Student: An aspartate stands out in a loop of this target, a DUF4440 domain-containing protein. How does our nanobody meet it?

The target sequence is MNNSVEEVREVLERYIKGTYTADIPMLESVFHIEARMTGYLGDQLLIGTPAPFIEDMGSQASMKEQGIPYQAEVRDVEVNGSVAKATVHETGFRGSAELVDHFHLLCENGEWKIISKTFTTIG

The starting nanobody is QVQLVETGGGLVQPGGSLRLSCTASGFTSTIYFATWYRQAPGKQRELVAVINTRRNIINYTDSVRGRFTISRDNTKNMVYLQMNSLKPEDTAVYYCNVNLRLSWGQGTQVTVSS

Predicted complex (target, then binder):
Amino acid sequence: MNNSVEEVREVLERYIKGTYTADIPMLESVFHIEARMTGYLGDQLLIGTPAPFIEDMGSQASMKEQGIPYQAEVRDVEVNGSVAKATVHETGFRGSAELVDHFHLLCENGEWKIISKTFTTIG
Amino acid sequence: QVQLVETGGGLVQPGGSLRLSCTASGFTSTIYFATWYRQAPGKQRELVAVINTRRNIINYTDSVRGRFTISRDNTKNMVYLQMNSLKPEDTAVYYCNVNLRLSWGQGTQVTVSS
Repeated sequence: MNNSVEEVREVLERYIKGTYTADIPMLESVFHIEARMTGYLGDQLLIGTPAPFIEDMGSQASMKEQGIPYQAEVRDVEVNGSVAKATVHETGFRGSAELVDHFHLLCENGEWKIISKTFTTIG
Repeated sequence: QVQLVETGGGLVQPGGSLRLSCTASGFTSTIYFATWYRQAPGKQRELVAVINTRRNIINYTDSVRGRFTISRDNTKNMVYLQMNSLKPEDTAVYYCNVNLRLSWGQGTQVTVSS
């Protein structure tokens, strides 16, 4: 039970680190191949897969390389058997944006992966 | 569909000034978040300036602080970058982005050379 919570948290910490460092393989590794990404980036509704977001992150110098004060916190981790949910709250994204990400995850063959990210921009 | 068109680039001598403009056509929302990026030859696109009116933030990368000013005009769906005291190292293609959109324009070339 607590080990599964920490495993899920570790997947989300890899998501956070991959975003901060623009580490494409790390970002690809946290998403299930069938993962969906849906939400409001700024004022635009996006419905699709994680691929466009990951590609955009890799198209520019990372926030870490530029010294941008990006921070994120994993919250509300809940695990029930082989499925989970969690929230990540981000600040300083691309300089100053604030986002909330709602994740669903599943465990398949002993490996936790993000199957859904639903998100919005709050500032 | 939102389209971003950057204009105002050109060839200028060191110490000169340019004002870049970014037009966001097809955009019906208020621009509350705007960024300028630049891409120098052989380098990745990097953040230059950000304005976020919802958080009352205006910020710049260290290399341009005090020389560049980002601003917006929501009545015209325009974003600007006033660039003063230009240096050869400011040579790059400059891109704008509004409200975190994943789309990019073609950019506008700024060349600072004597």

Tutor: Numbering each chain sequentially, that is the target's Asp43, met by the nanobody's Ser29, Asn99 and Arg101. CDR3 also covers the target's Leu41, CDR2 reaches Ser96 and Glu98, and the framework lies along Gln60 to Ile68. The structures are all predictions, and every verdict on binding is drawn from them, with nothing measured. Each design is compared with the parent sequence, the best one so far.

Student: What does the mutation F33Y do in CDR1?

Tutor: It is predicted to leave binding about the same. Like Phe33, the tyrosine rests against the target's Ser96 and Ala97. It adds hydrogen bonding to the backbone of Phe93 and Arg94, but perhaps that only replaces bonds to water. Phe33 stays.

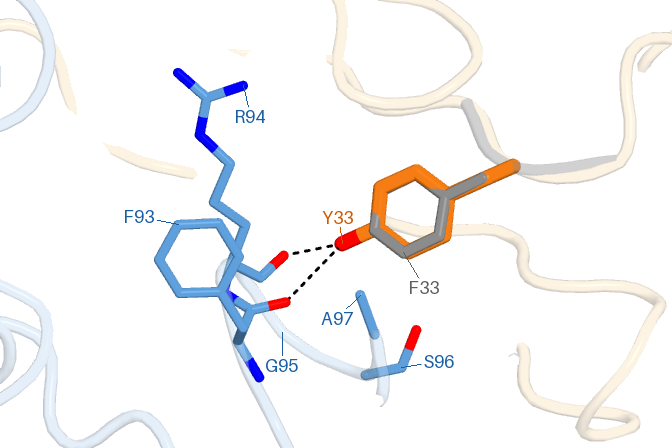
F33Y beside the target's Phe93 to Ala97, with the old side chain gray, the new one orange and target residues blue. In every panel, a dashed line is a polar contact in that particular model; only those that persist from model to model count as bonds in the text.

Student: And L100Q with L102V, in CDR3?

Tutor: Together they are predicted to diminish binding sharply. In the parent, both leucines contact the target's Leu41, with Leu100 also reaching Ala97 and Leu102 reaching Pro52. The variant has no reliable docked position. Thinner hydrophobic cover is a plausible cause, though neither mutation can be singled out.

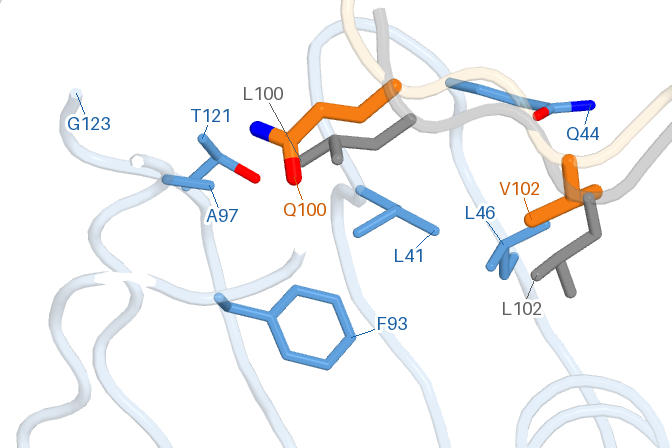
L100Q and L102V with the target's Leu41, Leu46, Phe93 and Ala97.

Student: What about R54Y in CDR2?

Tutor: This too is predicted to diminish binding greatly. Arg54 only grazes the target's last residue, Gly123, yet with tyrosine the complex can no longer be placed with confidence. So faint a contact doesn't explain the loss.

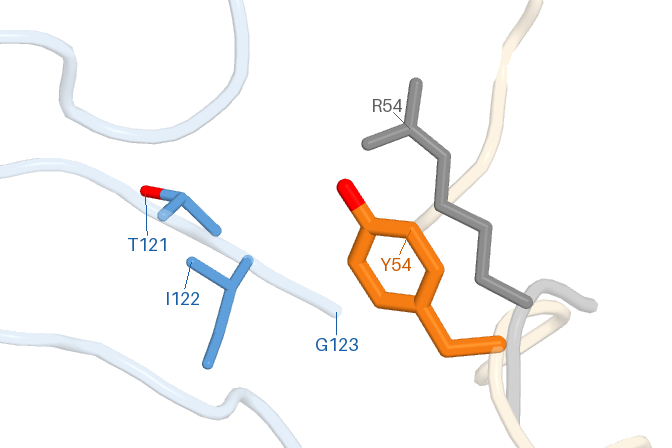
R54Y overlaid on the parent's pose, near the target's Thr121, Ile122 and Gly123.

Student: How does N52D with L102G fare?

Tutor: Binding is predicted to diminish steeply. The parent's Asn52, in CDR2, hydrogen-bonds to the target's Ser96, while Leu102 sits against Leu41, Pro52 and Asp56. Aspartate adds a charge, glycine removes a side chain, and no dependable pose emerges. Either could be responsible.

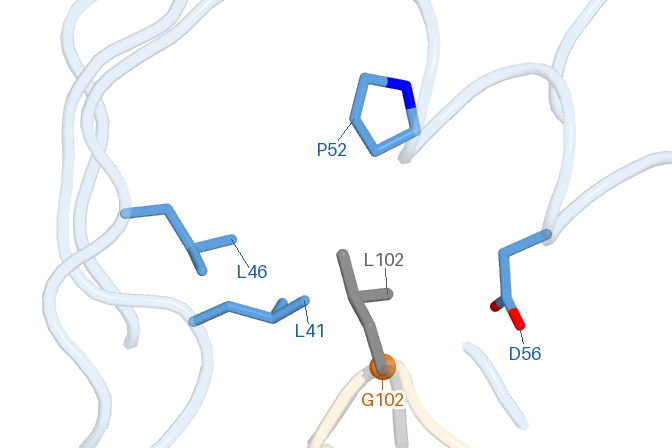
L102G overlaid on the parent's pose, with the target's Leu41, Pro52 and Asp56.

Student: Does S29T in CDR1 matter?

Tutor: Predicted binding hardly moves. Serine and threonine both offer a hydroxyl, and both hydrogen-bond to the target's Asp43. The extra methyl seems to add nothing, so Ser29 remains.

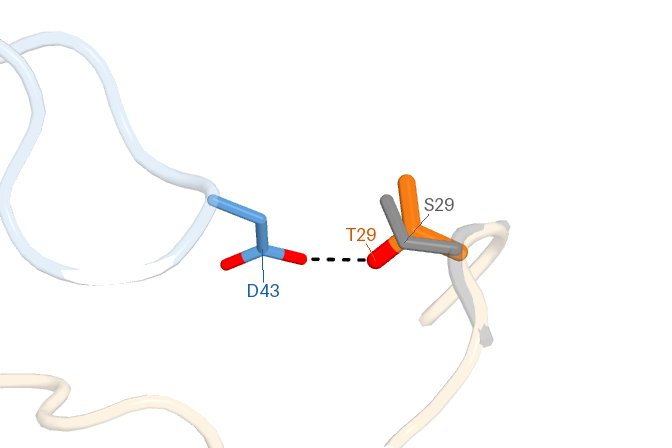
S29T next to the target's Asp43.

Student: And L100Y?

Tutor: No real change in binding is predicted. Tyrosine keeps the target's Leu41, Arg94 and Ala97, leaves Gly42, and hydrogen-bonds to Ser96. Backbone hydrogen bonds appear too, but the nanobody's Tyr37 loses its bond to the target's Gln60. Gains and losses may cancel, and the parent is still the starting sequence.

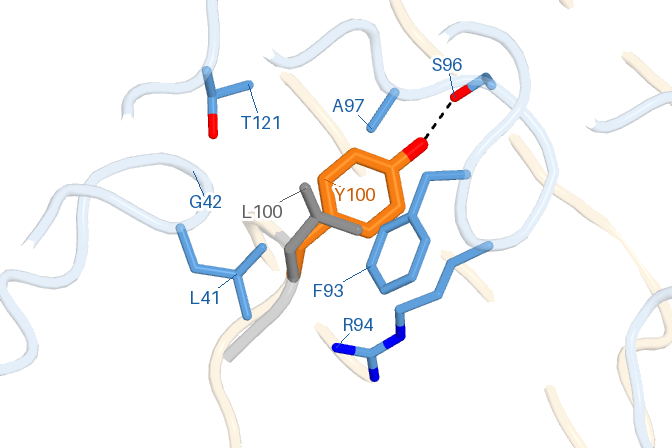
L100Y among the target's Leu41, Gly42, Arg94, Ser96 and Ala97.

Student: What happens with I57Y in CDR2?

Tutor: It is predicted to boost binding. Ile57 simply lies against the target's Ser96. Tyrosine extends over Gly95 as well and hydrogen-bonds to its backbone, although the nanobody's Asn52 sits less snugly on Ser96. A side chain with a polar group may suit this exposed stretch better. This design becomes the parent sequence.

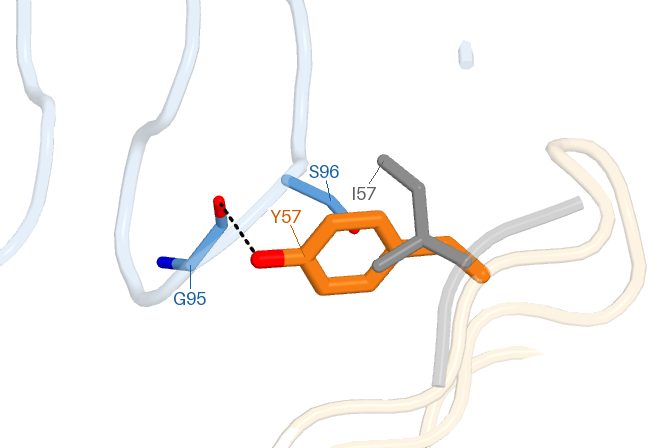
I57Y by the target's Gly95 and Ser96.

Student: What does F33E do on that background?

Tutor: The mutation is predicted to boost binding further, and it is carried forward. Phe33 now lies against the target's Arg94 and Ala97, whereas glutamate just brushes Ser96. Elsewhere, the nanobody's Glu46, Asn52 and Arg54 settle against Gln66, Ser96 and Gly123 respectively, while Tyr57 draws back from Gly95. Removing the ring may let the interface reseat, since glutamate's own contact explains little.

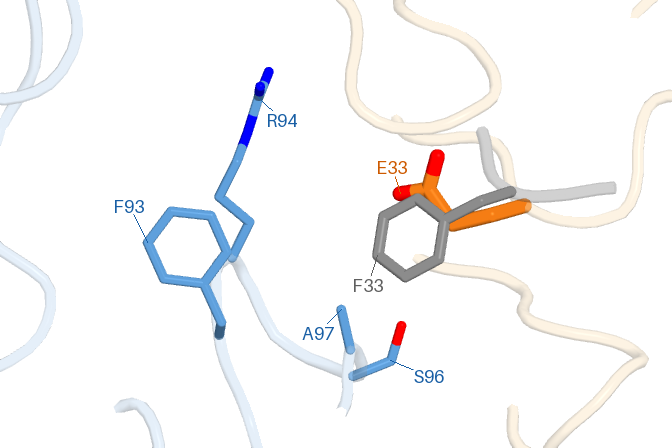
F33E with the target's Phe93, Arg94, Ser96 and Ala97.

Student: And Y57N?

Tutor: Binding is predicted to hold steady. Asparagine touches the target's Ser96 as tyrosine does, and the nanobody's Tyr37 gains a hydrogen bond to Arg94. With Glu33 present, the ring appears dispensable, though the parent keeps Tyr57.

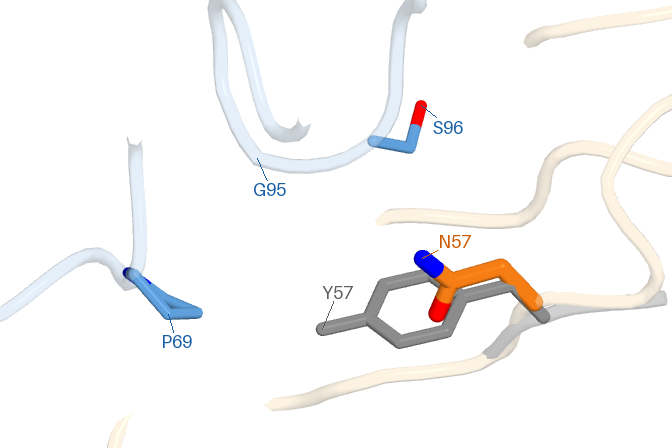
Y57N near the target's Pro69, Gly95 and Ser96.

Student: What about N99D in CDR3?

Tutor: It is predicted to diminish binding severely. Asn99 hydrogen-bonds to the target's Asp43, and aspartate puts a negative charge beside it instead. Repulsion probably shifts the loop: the nanobody's Leu100 leaves Gly42, and Arg101 loses its backbone bond to Arg94 while gaining a hydrogen bond to the target's Gln44.

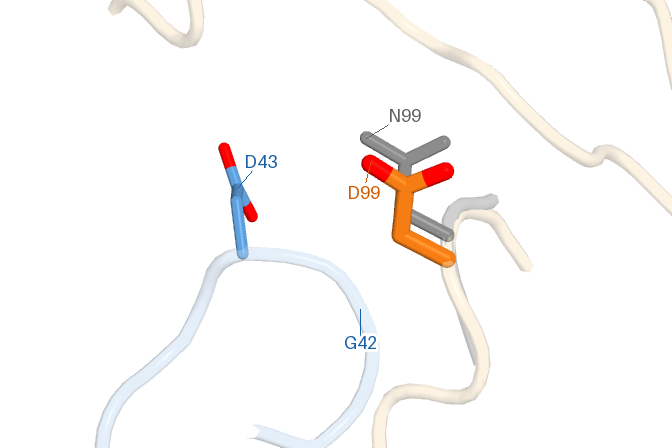
N99D facing the target's Gly42 and Asp43.

Student: How does L100F compare with the parent?

Tutor: Phenylalanine is predicted to diminish binding. It keeps the target's Leu41 and Ala97 and the backbone bond to Arg94, but trades side-chain contact with Gly42 and Arg94 for Thr121. The nanobody's Asn99 also loses hold of Asp43, which may be the real cost. Bulk alone is an unlikely reason, since tyrosine is tolerated in the earlier parent.

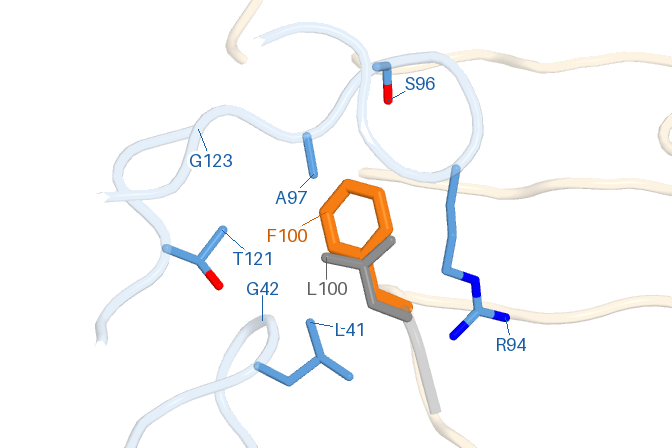
L100F among the target's Leu41, Gly42, Arg94, Ala97 and Thr121.

Student: And N99F?

Tutor: It is predicted to diminish binding by a wide margin. The ring lies against the target's Gly42 and Asp43 but cannot replace asparagine's hydrogen bond. The nanobody's Leu100 moves from Gly42 toward Phe93, and Glu46 and Arg54 lose contact. Together with N99D, this suggests that Asp43 needs a hydrogen-bond donor here.

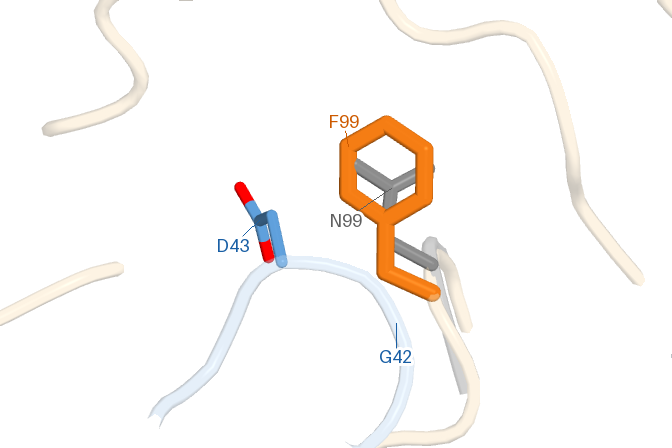
N99F beside the target's Gly42 and Asp43.

Student: What comes of Y57K with L102H?

Tutor: The pair is predicted to diminish binding strongly. Lysine still meets the target's Ser96, but histidine gives up leucine's contact with Leu41 and Pro52 and only skims Gln44, Leu46 and Asp56. The nanobody's Arg45 and Trp104 lose their hydrogen bonds to Ser59 and Asp56. The contacts point toward position 102, though neither mutation is seen alone.

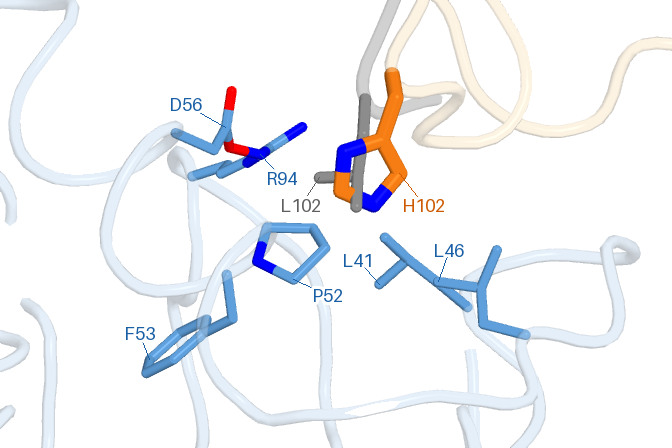
L102H with the target's Leu41, Leu46, Pro52 and Asp56.

Student: What does Y32N do in CDR1?

Tutor: Predicted binding is essentially unchanged. Tyr32 sits at the fringe of the target's Gly42, Asp43 and Thr121, so there seems little to lose. Asparagine makes no lasting contact, and the nanobody's Leu100 slips off Gly42. Tyr32 stays.

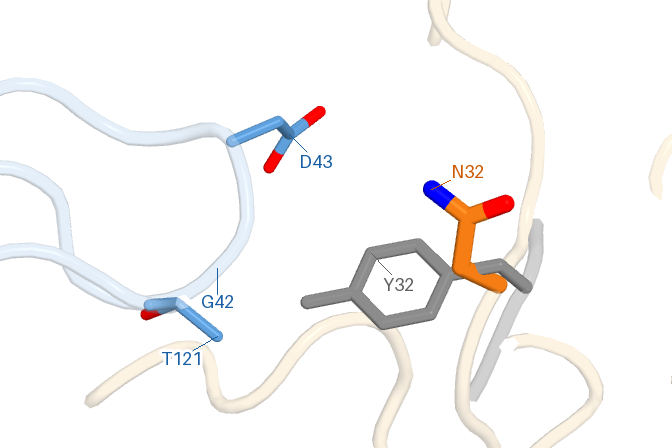
Y32N near the target's Gly42, Asp43 and Thr121.

Student: And F27Q with L100V?

Tutor: This combination is predicted to diminish binding. In CDR1, Gln27 hydrogen-bonds to the target's Asp43, which Phe27 merely leans on. The shorter Val100 keeps Leu41 and Arg94 and picks up Phe93, but loses Gly42, Ala97 and the backbone bond to Arg94. Those losses may outweigh the new bond, although the two effects can't be separated.

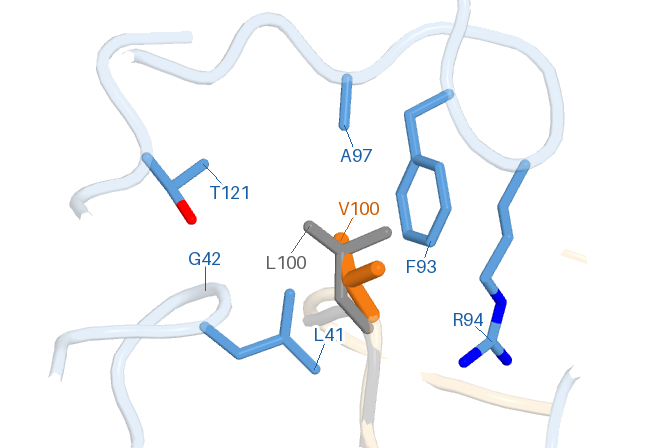
L100V among the target's Leu41, Gly42, Phe93, Arg94 and Ala97.

Student: What about Y32F with R55L?

Tutor: Together they are predicted to boost binding, and both enter the parent sequence. Without the hydroxyl, Phe32 nestles against the target's Gly42 and Thr121. Leu55, in CDR2, keeps contact with Gly123 but gives up arginine's salt bridge to Glu98, and the nanobody's Arg101 gains a hydrogen bond to the target's Gln44. Closer nonpolar contact may be worth more than that bridge, but the credit belongs to the pair.

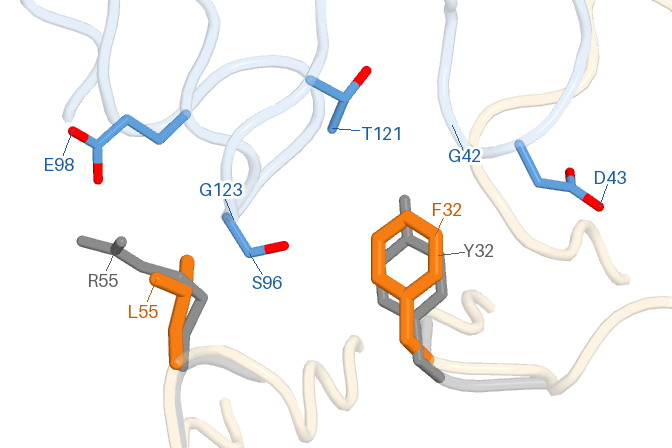
R55L and Y32F with the target's Gly42, Glu98, Thr121 and Gly123.

Student: Which design is best overall?

Tutor: That last one, carrying Y32F, F33E, R55L and I57Y. It is predicted to bind far better than the starting nanobody, with a confidently modelled interface.

Its sequence is QVQLVETGGGLVQPGGSLRLSCTASGFTSTIFEATWYRQAPGKQRELVAVINTRLNYINYTDSVRGRFTISRDNTKNMVYLQMNSLKPEDTAVYYCNVNLRLSWGQGTQVTVSS

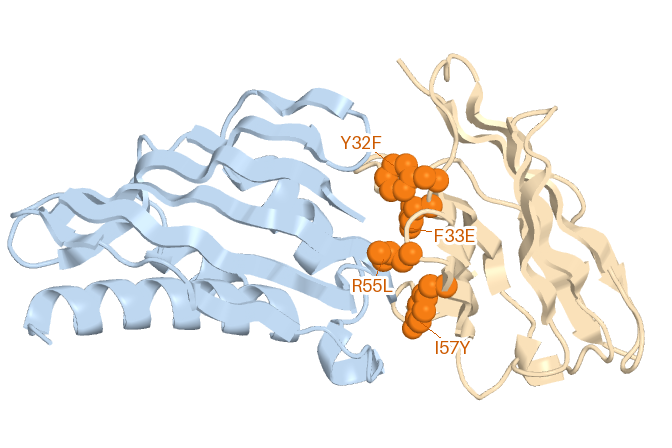
The whole final complex, with the target pale blue, the nanobody pale orange and side chains that differ from the start as orange spheres.

Student: So what does this target want from a binder?

Tutor: The predictions favor surrounding the target's Asp43 with hydrogen-bond donors: Asn99 above all, a hydroxyl at 29, and Arg101 with its salt bridge. They favor leucines at 100 and 102 over the target's Leu41, though tyrosine is tolerated at 100 and the evidence for 102 comes only from paired mutations. The framework's Tyr37, Gln44 to Leu47 and Trp104 hold the target between Asp56 and Ile68, but no design mutates them.

Around that core, the predictions favor glutamate over phenylalanine at 33, tyrosine or asparagine at 57 by the target's Ser96, and Phe32 with Leu55 near Thr121 and Gly123. They argue against an acid or a phenylalanine at 99, phenylalanine at 100, tyrosine in place of Arg54 and, less certainly, smaller or polar residues at 102.